Target, the anti-anti-sigma factor from Jatrophihabitans endophyticus: MPPYPSLDPPRRFVLDPEIAEGDVDGDGVRVARVGGELDYVVTPRLRGDLLDRVDGAATLVLDLSEVTLLSAAAMEMLLAVDVLGTARGCEVRIVAGTRAVRRPLTLTGLDERLRLFDSLDAARRG

Starting design, a 91-residue minibinder: SEDELIDKMGEKLFEYLPDDGVEEDYAKEIVSFVKREIRKSVKSGKSPREALKEALEEAIKKVEDSGNDVSEEVRNDIDAAIFKFFLQLNQ

Predicted complex (target, then binder):
Amino acid sequence: MPPYPSLDPPRRFVLDPEIAEGDVDGDGVRVARVGGELDYVVTPRLRGDLLDRVDGAATLVLDLSEVTLLSAAAMEMLLAVDVLGTARGCEVRIVAGTRAVRRPLTLTGLDERLRLFDSLDAARRG
Amino acid sequence: SEDELIDKMGEKLFEYLPDDGVEEDYAKEIVSFVKREIRKSVKSGKSPREALKEALEEAIKKVEDSGNDVSEEVRNDIDAAIFKFFLQLNQ
Repeated sequence: MPPYPSLDPPRRFVLDPEIAEGDVDGDGVRVARVGGELDYVVTPRLRGDLLDRVDGAATLVLDLSEVTLLSAAAMEMLLAVDVLGTARGCEVRIVAGTRAVRRPLTLTGLDERLRLFDSLDAARRG
Repeated sequence: SEDELIDKMGEKLFEYLPDDGVEEDYAKEIVSFVKREIRKSVKSGKSPREALKEALEEAIKKVEDSGNDVSEEVRNDIDAAIFKFFLQLNQ
């Protein structure tokens, strides 16, 4: 589907708490899957949703495997979530296995400041 | 200094953009424009977020006005480069 001129935003993000494996295997590990284009329109709500998932978790794994665009607003959000997670005793791990996600993080140097993993399995192992 | 940091960031942006298929001539033009916009924003006291959005929109317009196409990947590369400048200025 072309991104224009549908006139509706084609962008989505998906948080699926029922697939959050922290609720099943180990106390404190939670997985949140996010997809679509993460631009300035969606990141304020996404930030709040992710901070809710930081509470009560020792580890939050953010799976960005289905993200197709990671904007500066989204990167600012990831950094904010990481900083606040640390303050609340939650380690944030980020699955950044695609070029769409890895490249902007590399360009900004955030790949050295955030805990990035190539796959969900790698992120779970830590 | 801010000028040295801005120049250093411009060198890194130029190094990266041609690798993604951005034509060298307009990569130079993009880098020059981004540096000027960041210097302008620093003088004006705009918030980093506001300055980032404005600089990106103006850079895209400038490239398109010169007859070049700007892919979504190049747009996001410019966005990331401008964001990096503001991260470094706020350290």

The site comprises the target's helical residues A72, M75, E76, L79, R99, R103, P104, T106, L107, T108 and L110, and its loop residues E37, Y40, L69 and S71. All structures and effects on binding here come from modeling and have not been tested experimentally. Each mutant is made from, and compared with, the template: the best design so far, initially the starting one.

The binder's K53, in helix 3, only grazes the target's Y40. What is the predicted consequence of K53V for target engagement? Probably much weaker engagement. The mutant has no reliably modeled position on the target. So faint a contact does not explain this, though valine's poor fit in helices may contribute.

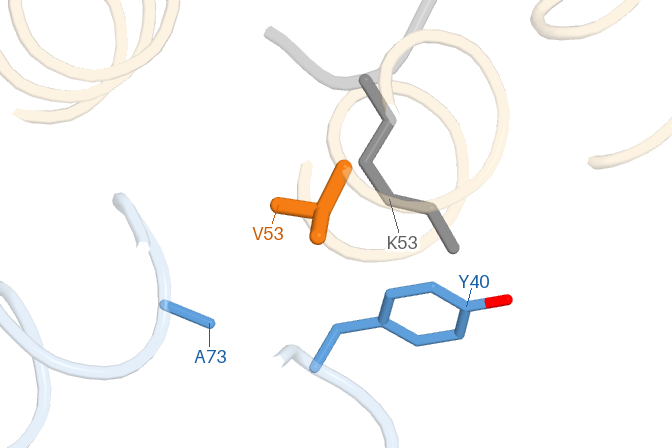
K53V near the target's Y40 and A73, with the old side chain gray, the new one orange and target residues blue. Here and below, any dashes link polar atoms that lie close in one sampled model; the text counts only contacts that most of the models share.

The binder's E73, in helix 4, forms a salt bridge with the target's R99. Does E73Y make the modeled association less stable? No, predicted stability is about the same. Tyrosine just brushes R99, and the binder's D77 loses contact with the target's L107. This salt bridge seems dispensable, so the template keeps E73 without depending on it.

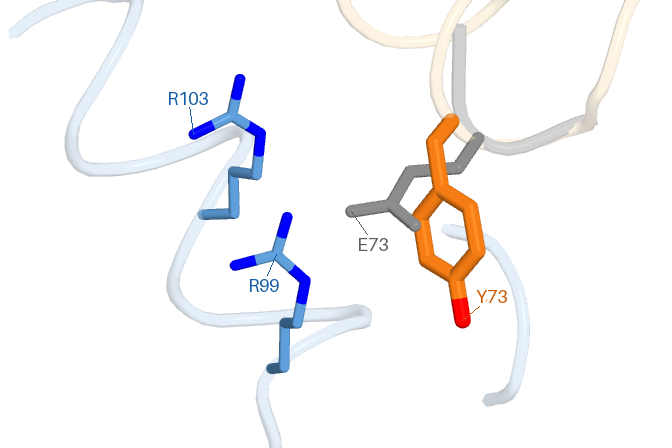
E73Y beside the target's R99 and R103.

The binder's N76, in helix 4, hydrogen-bonds to the backbone of the target's L70. Is N76F predicted to bind more strongly than the template, or more weakly? Far more weakly. No dependable complex emerges. A phenyl ring cannot make that hydrogen bond and may also be too bulky.

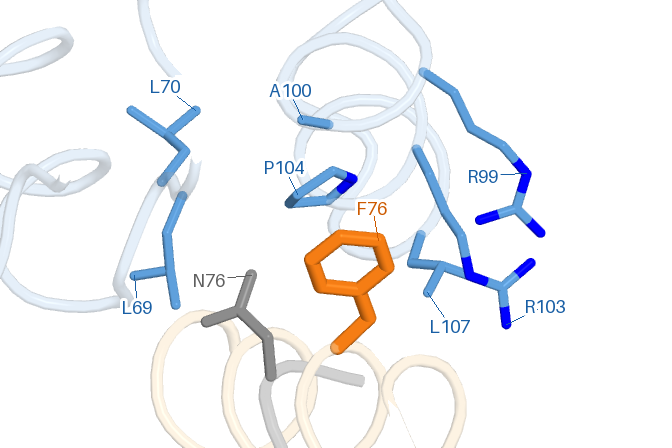
N76F among the target's L69, L70, R103 and P104.

The binder's F83, in helix 4, rests against the target's A72, M75 and E76. What is the expected affinity change for F83I? A large decrease. The mutant's placement becomes uncertain. Isoleucine is hydrophobic too, but probably cannot cover the surface that the flat ring does.

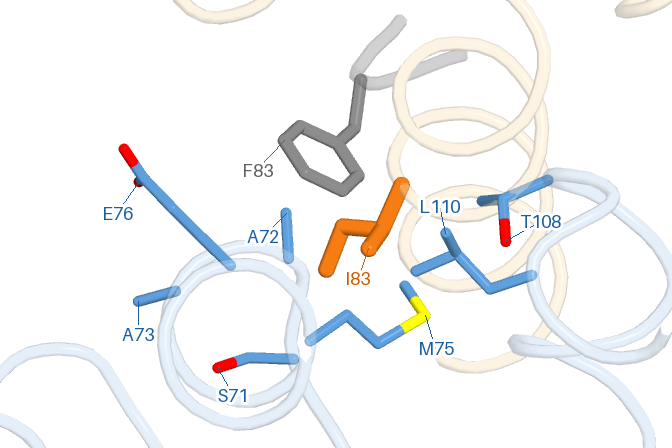
F83I, laid onto the earlier design's pose, with the target's A72, M75 and E76.

Return to the binder's N76 and its hydrogen bond to the target's L70 backbone. What does modeling predict for engagement with N76A? Probably much weaker engagement, again without a trustworthy arrangement. Since small and large replacements both fare poorly, bulk alone is an unlikely cause; the polar amide seems to matter in this template.

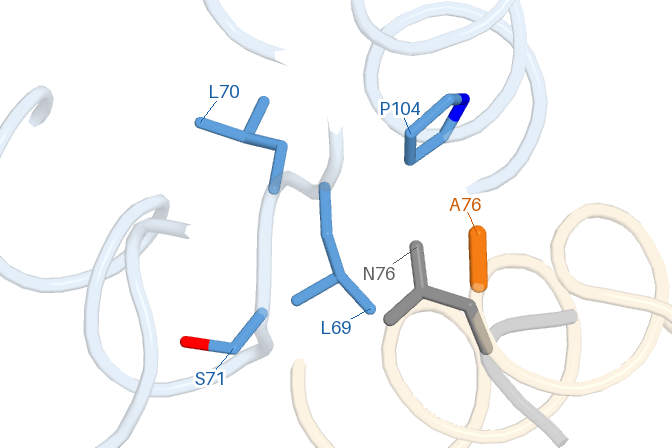
N76A near the target's L69, L70, S71 and P104.

The binder's D79, in helix 4, hydrogen-bonds to the backbone of the target's A72. Does D79E make the modeled association less stable? No, it is predicted to become far more stable, and this mutant becomes the template. Glutamate keeps that bond, lies against the target's S71 and A72, and hydrogen-bonds to its Y40. The extra methylene probably lets the carboxylate reach further along the site. Elsewhere, the binder's Y16 gains contact with the target's T106, while its E73 salt bridge and N76 hydrogen bond disappear, so neither is essential in this arrangement.

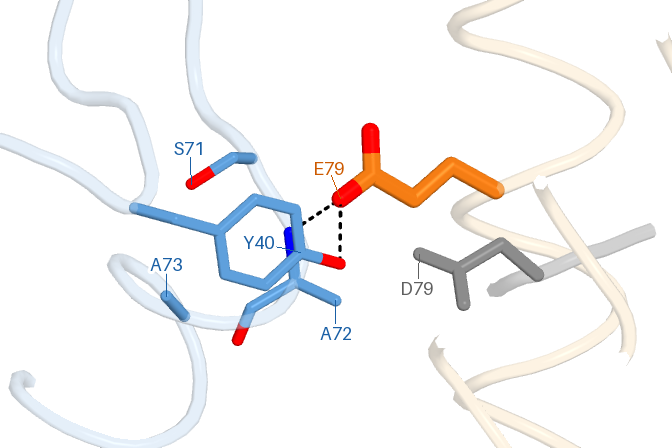
D79E with the target's Y40, S71, A72 and A73.

In the new template, the binder's D19, in helix 1, forms a salt bridge with the target's R103. Which better describes D19N, a stronger predicted binder or a weaker one? A much weaker one, with no well-defined docking. Asparagine has nearly the same shape but no charge, suggesting that attraction to the arginine is what counts.

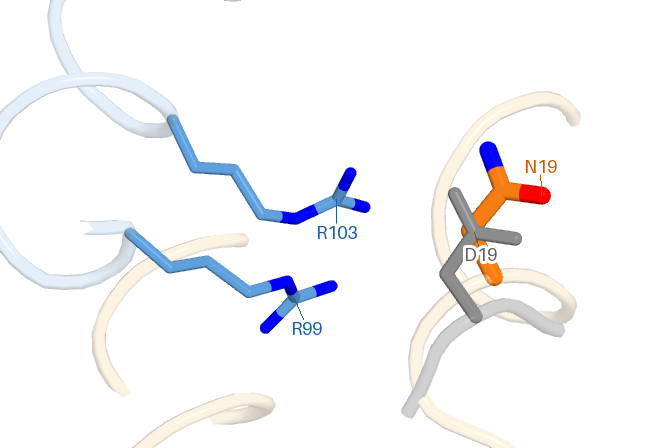
D19N beside the target's R99 and R103.

The binder's E79 touches the target's S71 and A72 and hydrogen-bonds to Y40 and the A72 backbone. How is affinity expected to respond to E79I? With a large decrease. The complex cannot be modeled with assurance. Isoleucine's side chain accepts no hydrogen bonds, so it probably leaves these polar groups without a partner.

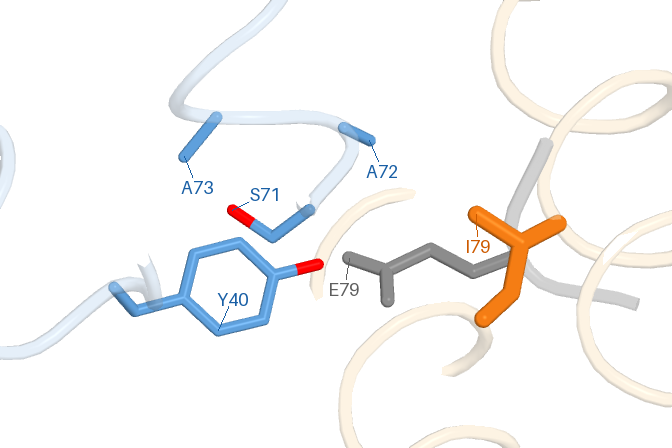
E79I with the target's Y40, S71 and A72.

The binder's E72, in helix 4, lightly touches the target's L69. Predict the consequence of E72V for target engagement. Probably weaker engagement. Valine skims the target's T68 instead, and the binder's Y16 and L87 lose their contacts with the target's T106 and L110, respectively. These distant losses suggest a small shift of the binder, which the local contacts do not explain.

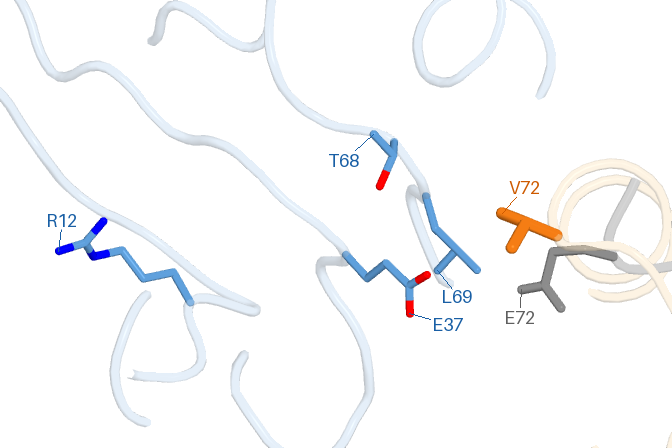
E72V near the target's E37, T68 and L69.

The binder's A80, in helix 4, nestles against the target's P104 and L107. Does A80V make the modeled association less stable? Yes, predicted stability falls sharply, and no convincing binding mode remains. The surfaces probably meet too closely here to admit a branched side chain.

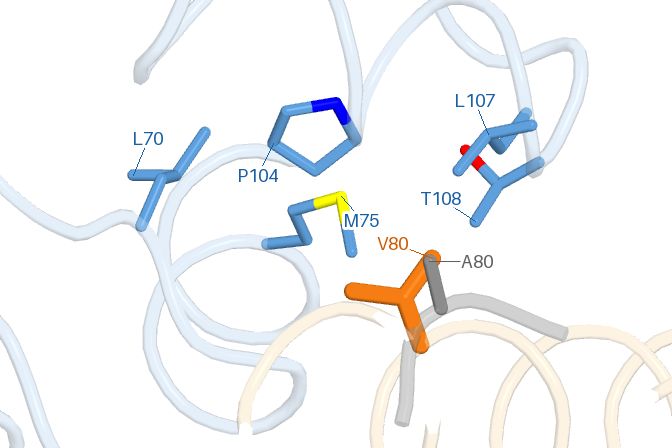
A80V among the target's M75, P104, L107 and T108.

The binder's D20, in helix 1, forms salt bridges with the target's R99 and R103. Is D20Q a stronger or a weaker predicted binder than the template? A far weaker one. Its position on the target is unresolved. A neutral amide is probably a poor substitute for a carboxylate beside these arginines.

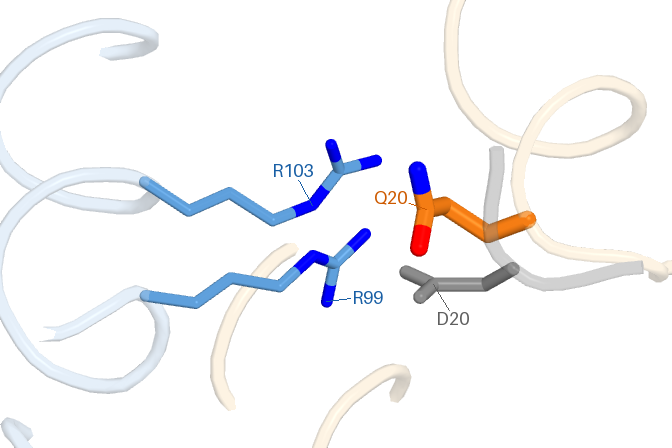
D20Q, laid onto the earlier design's pose, with the target's R99 and R103.

The binder's E64, in helix 3, has no lasting contact with the target. What is the expected affinity change for E64Q? A large increase, and this mutant becomes the template, carrying D79E with it. Glutamine makes no lasting contact either, although the binder's Y16 gains a hydrogen bond to the target's T106. The contacts at position 64 offer no explanation; removing a negative charge may act indirectly.

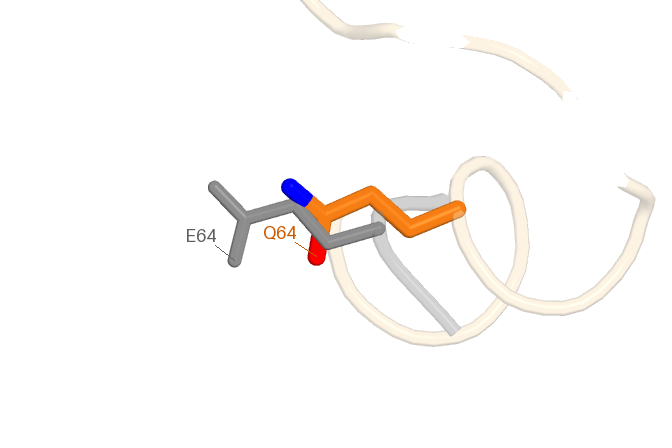
E64Q, with no target residue close enough to be drawn.

The binder's D77, in helix 4, forms a salt bridge with the target's R103. What is the predicted effect of D77I on engagement? Probably weaker engagement. Isoleucine leans on the target's R103 and L107, the binder's D19 gains a backbone hydrogen bond with the target's R99, and its N76 regains the bond to the L70 backbone. However, the binder's Y16 loses packing against the target's R103 and T106, and its L52 leaves the target's A72. The new contacts apparently do not repay these losses and the missing salt bridge.

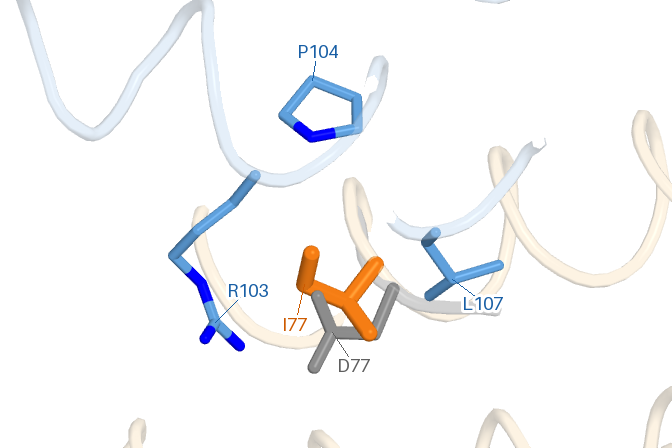
D77I with the target's R103, P104 and L107.

The binder's F83 still lies across the target's A72, M75 and E76. Does F83N make the modeled association less stable? Yes, much less stable in the prediction, with no credible docked structure. Together with F83I, this suggests that the patch needs a large, flat, nonpolar side chain.

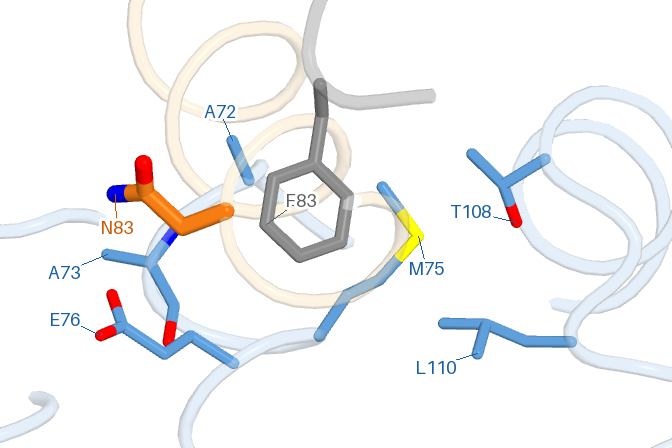
F83N, laid onto the earlier design's pose, with the target's A72, M75 and E76.

The binder's A80 remains tucked against the target's P104 and L107. Is A80E predicted to bind more strongly or more weakly? Far more weakly. The model cannot place it securely. Glutamate brings charge to a nonpolar spot, but since valine also fares poorly, crowding is the likely shared cause.

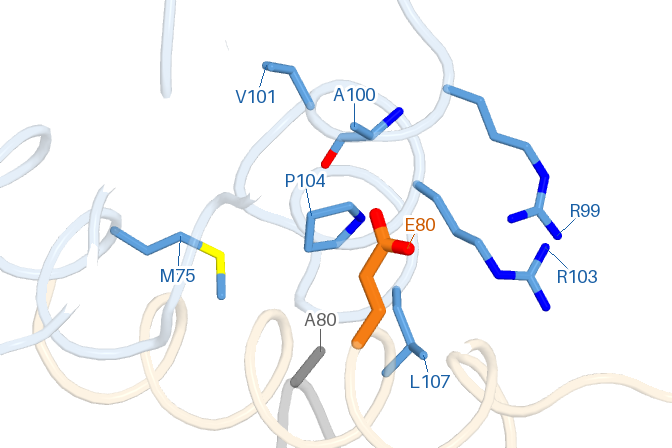
A80E, laid onto the earlier design's pose, among the target's R103, P104 and L107.

The binder's K84, in helix 4, contacts the target's T108. What affinity change is expected for K84W? None to speak of, so the template keeps lysine. Tryptophan also rests on T108. The binder's K12 gains a hydrogen bond to the target's L107 backbone, while its Y16 loses the one to T106. Position 84 apparently has room and does not require a charge.

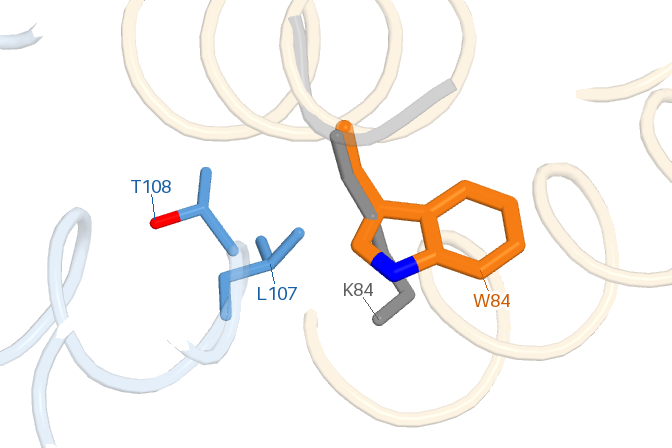
K84W beside the target's L107 and T108.

The binder's K12, in helix 1, lies along the target's L107. Predict how K12I affects engagement. Probably much weaker engagement, with no settled orientation on the target. A hydrophobic neighbor might seem to suit leucine, but isoleucine lacks lysine's reach, flexibility and charge, any of which could matter.

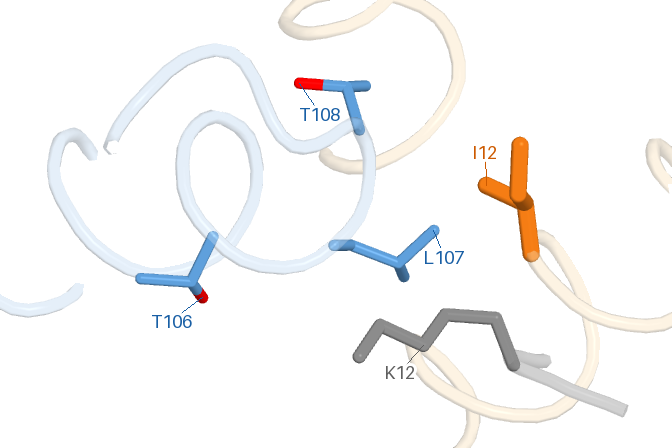
K12I, laid onto the earlier design's pose, with the target's T106, L107 and T108.

Consider the same contact between the binder's K12 and the target's L107. Does K12Y make the modeled association less stable? Yes, the predicted loss is large. Tyrosine keeps no consistent contact with the target, and the binder's Y16 loses both packing and hydrogen bonding to the target's T106, although its F83 gains contact with T108. Both replacements suggest that lysine's slender chain or charged tip helps seat helix 1.

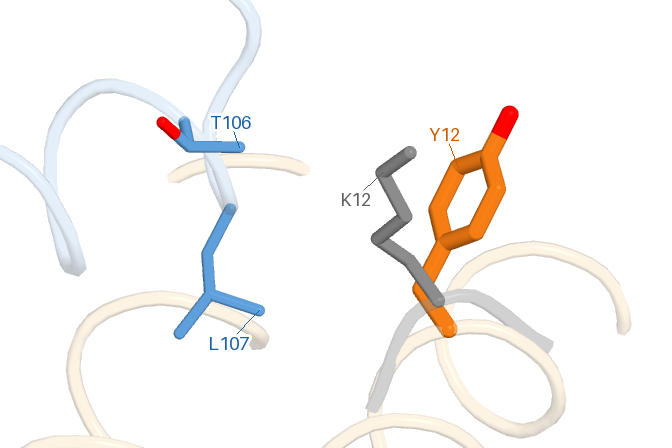
K12Y near the target's T106 and L107.

The best design overall is E64Q+D79E, predicted to bind far better than the start through a confidently modeled interface: SEDELIDKMGEKLFEYLPDDGVEEDYAKEIVSFVKREIRKSVKSGKSPREALKEALEEAIKKVQDSGNDVSEEVRNDIEAAIFKFFLQLNQ

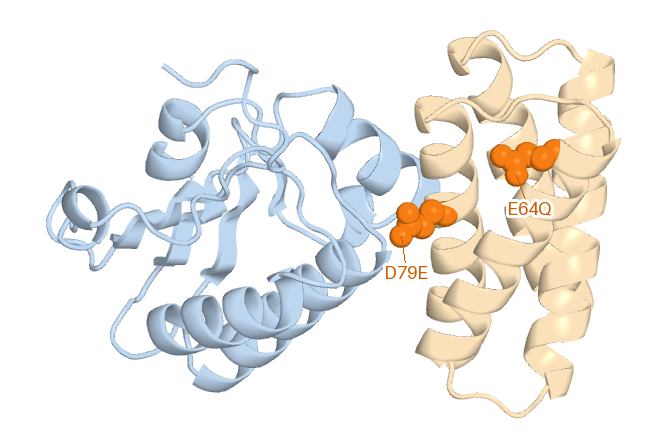
The final complex, with the target pale blue, the binder pale orange and the side chains that differ from the start as orange spheres.

For this target, the predictions favor acidic binder residues at 19, 20 and 77, facing the target's R103 and, for D20, R99 as well. They favor a small alanine at 80 against the target's P104 and L107, phenylalanine at 83 across its A72, M75 and E76, and glutamate at 79 reaching its S71 and A72. The binder's K12 is preferred beside the target's L107. Its Y16, against the target's R103, T106 and L107, and its L52 and L87, against A72 and L79/L110 respectively, complete the interface but are never varied.

Glutamine at binder position 64 is favored for reasons the contacts leave open, and positions 73 and 84 tolerate the aromatic residues tried. The predictions argue against neutralizing D19, D20 or D77, enlarging A80, shrinking F83, or making the nonpolar substitutions tried at K12, K53, E72, N76 and E79.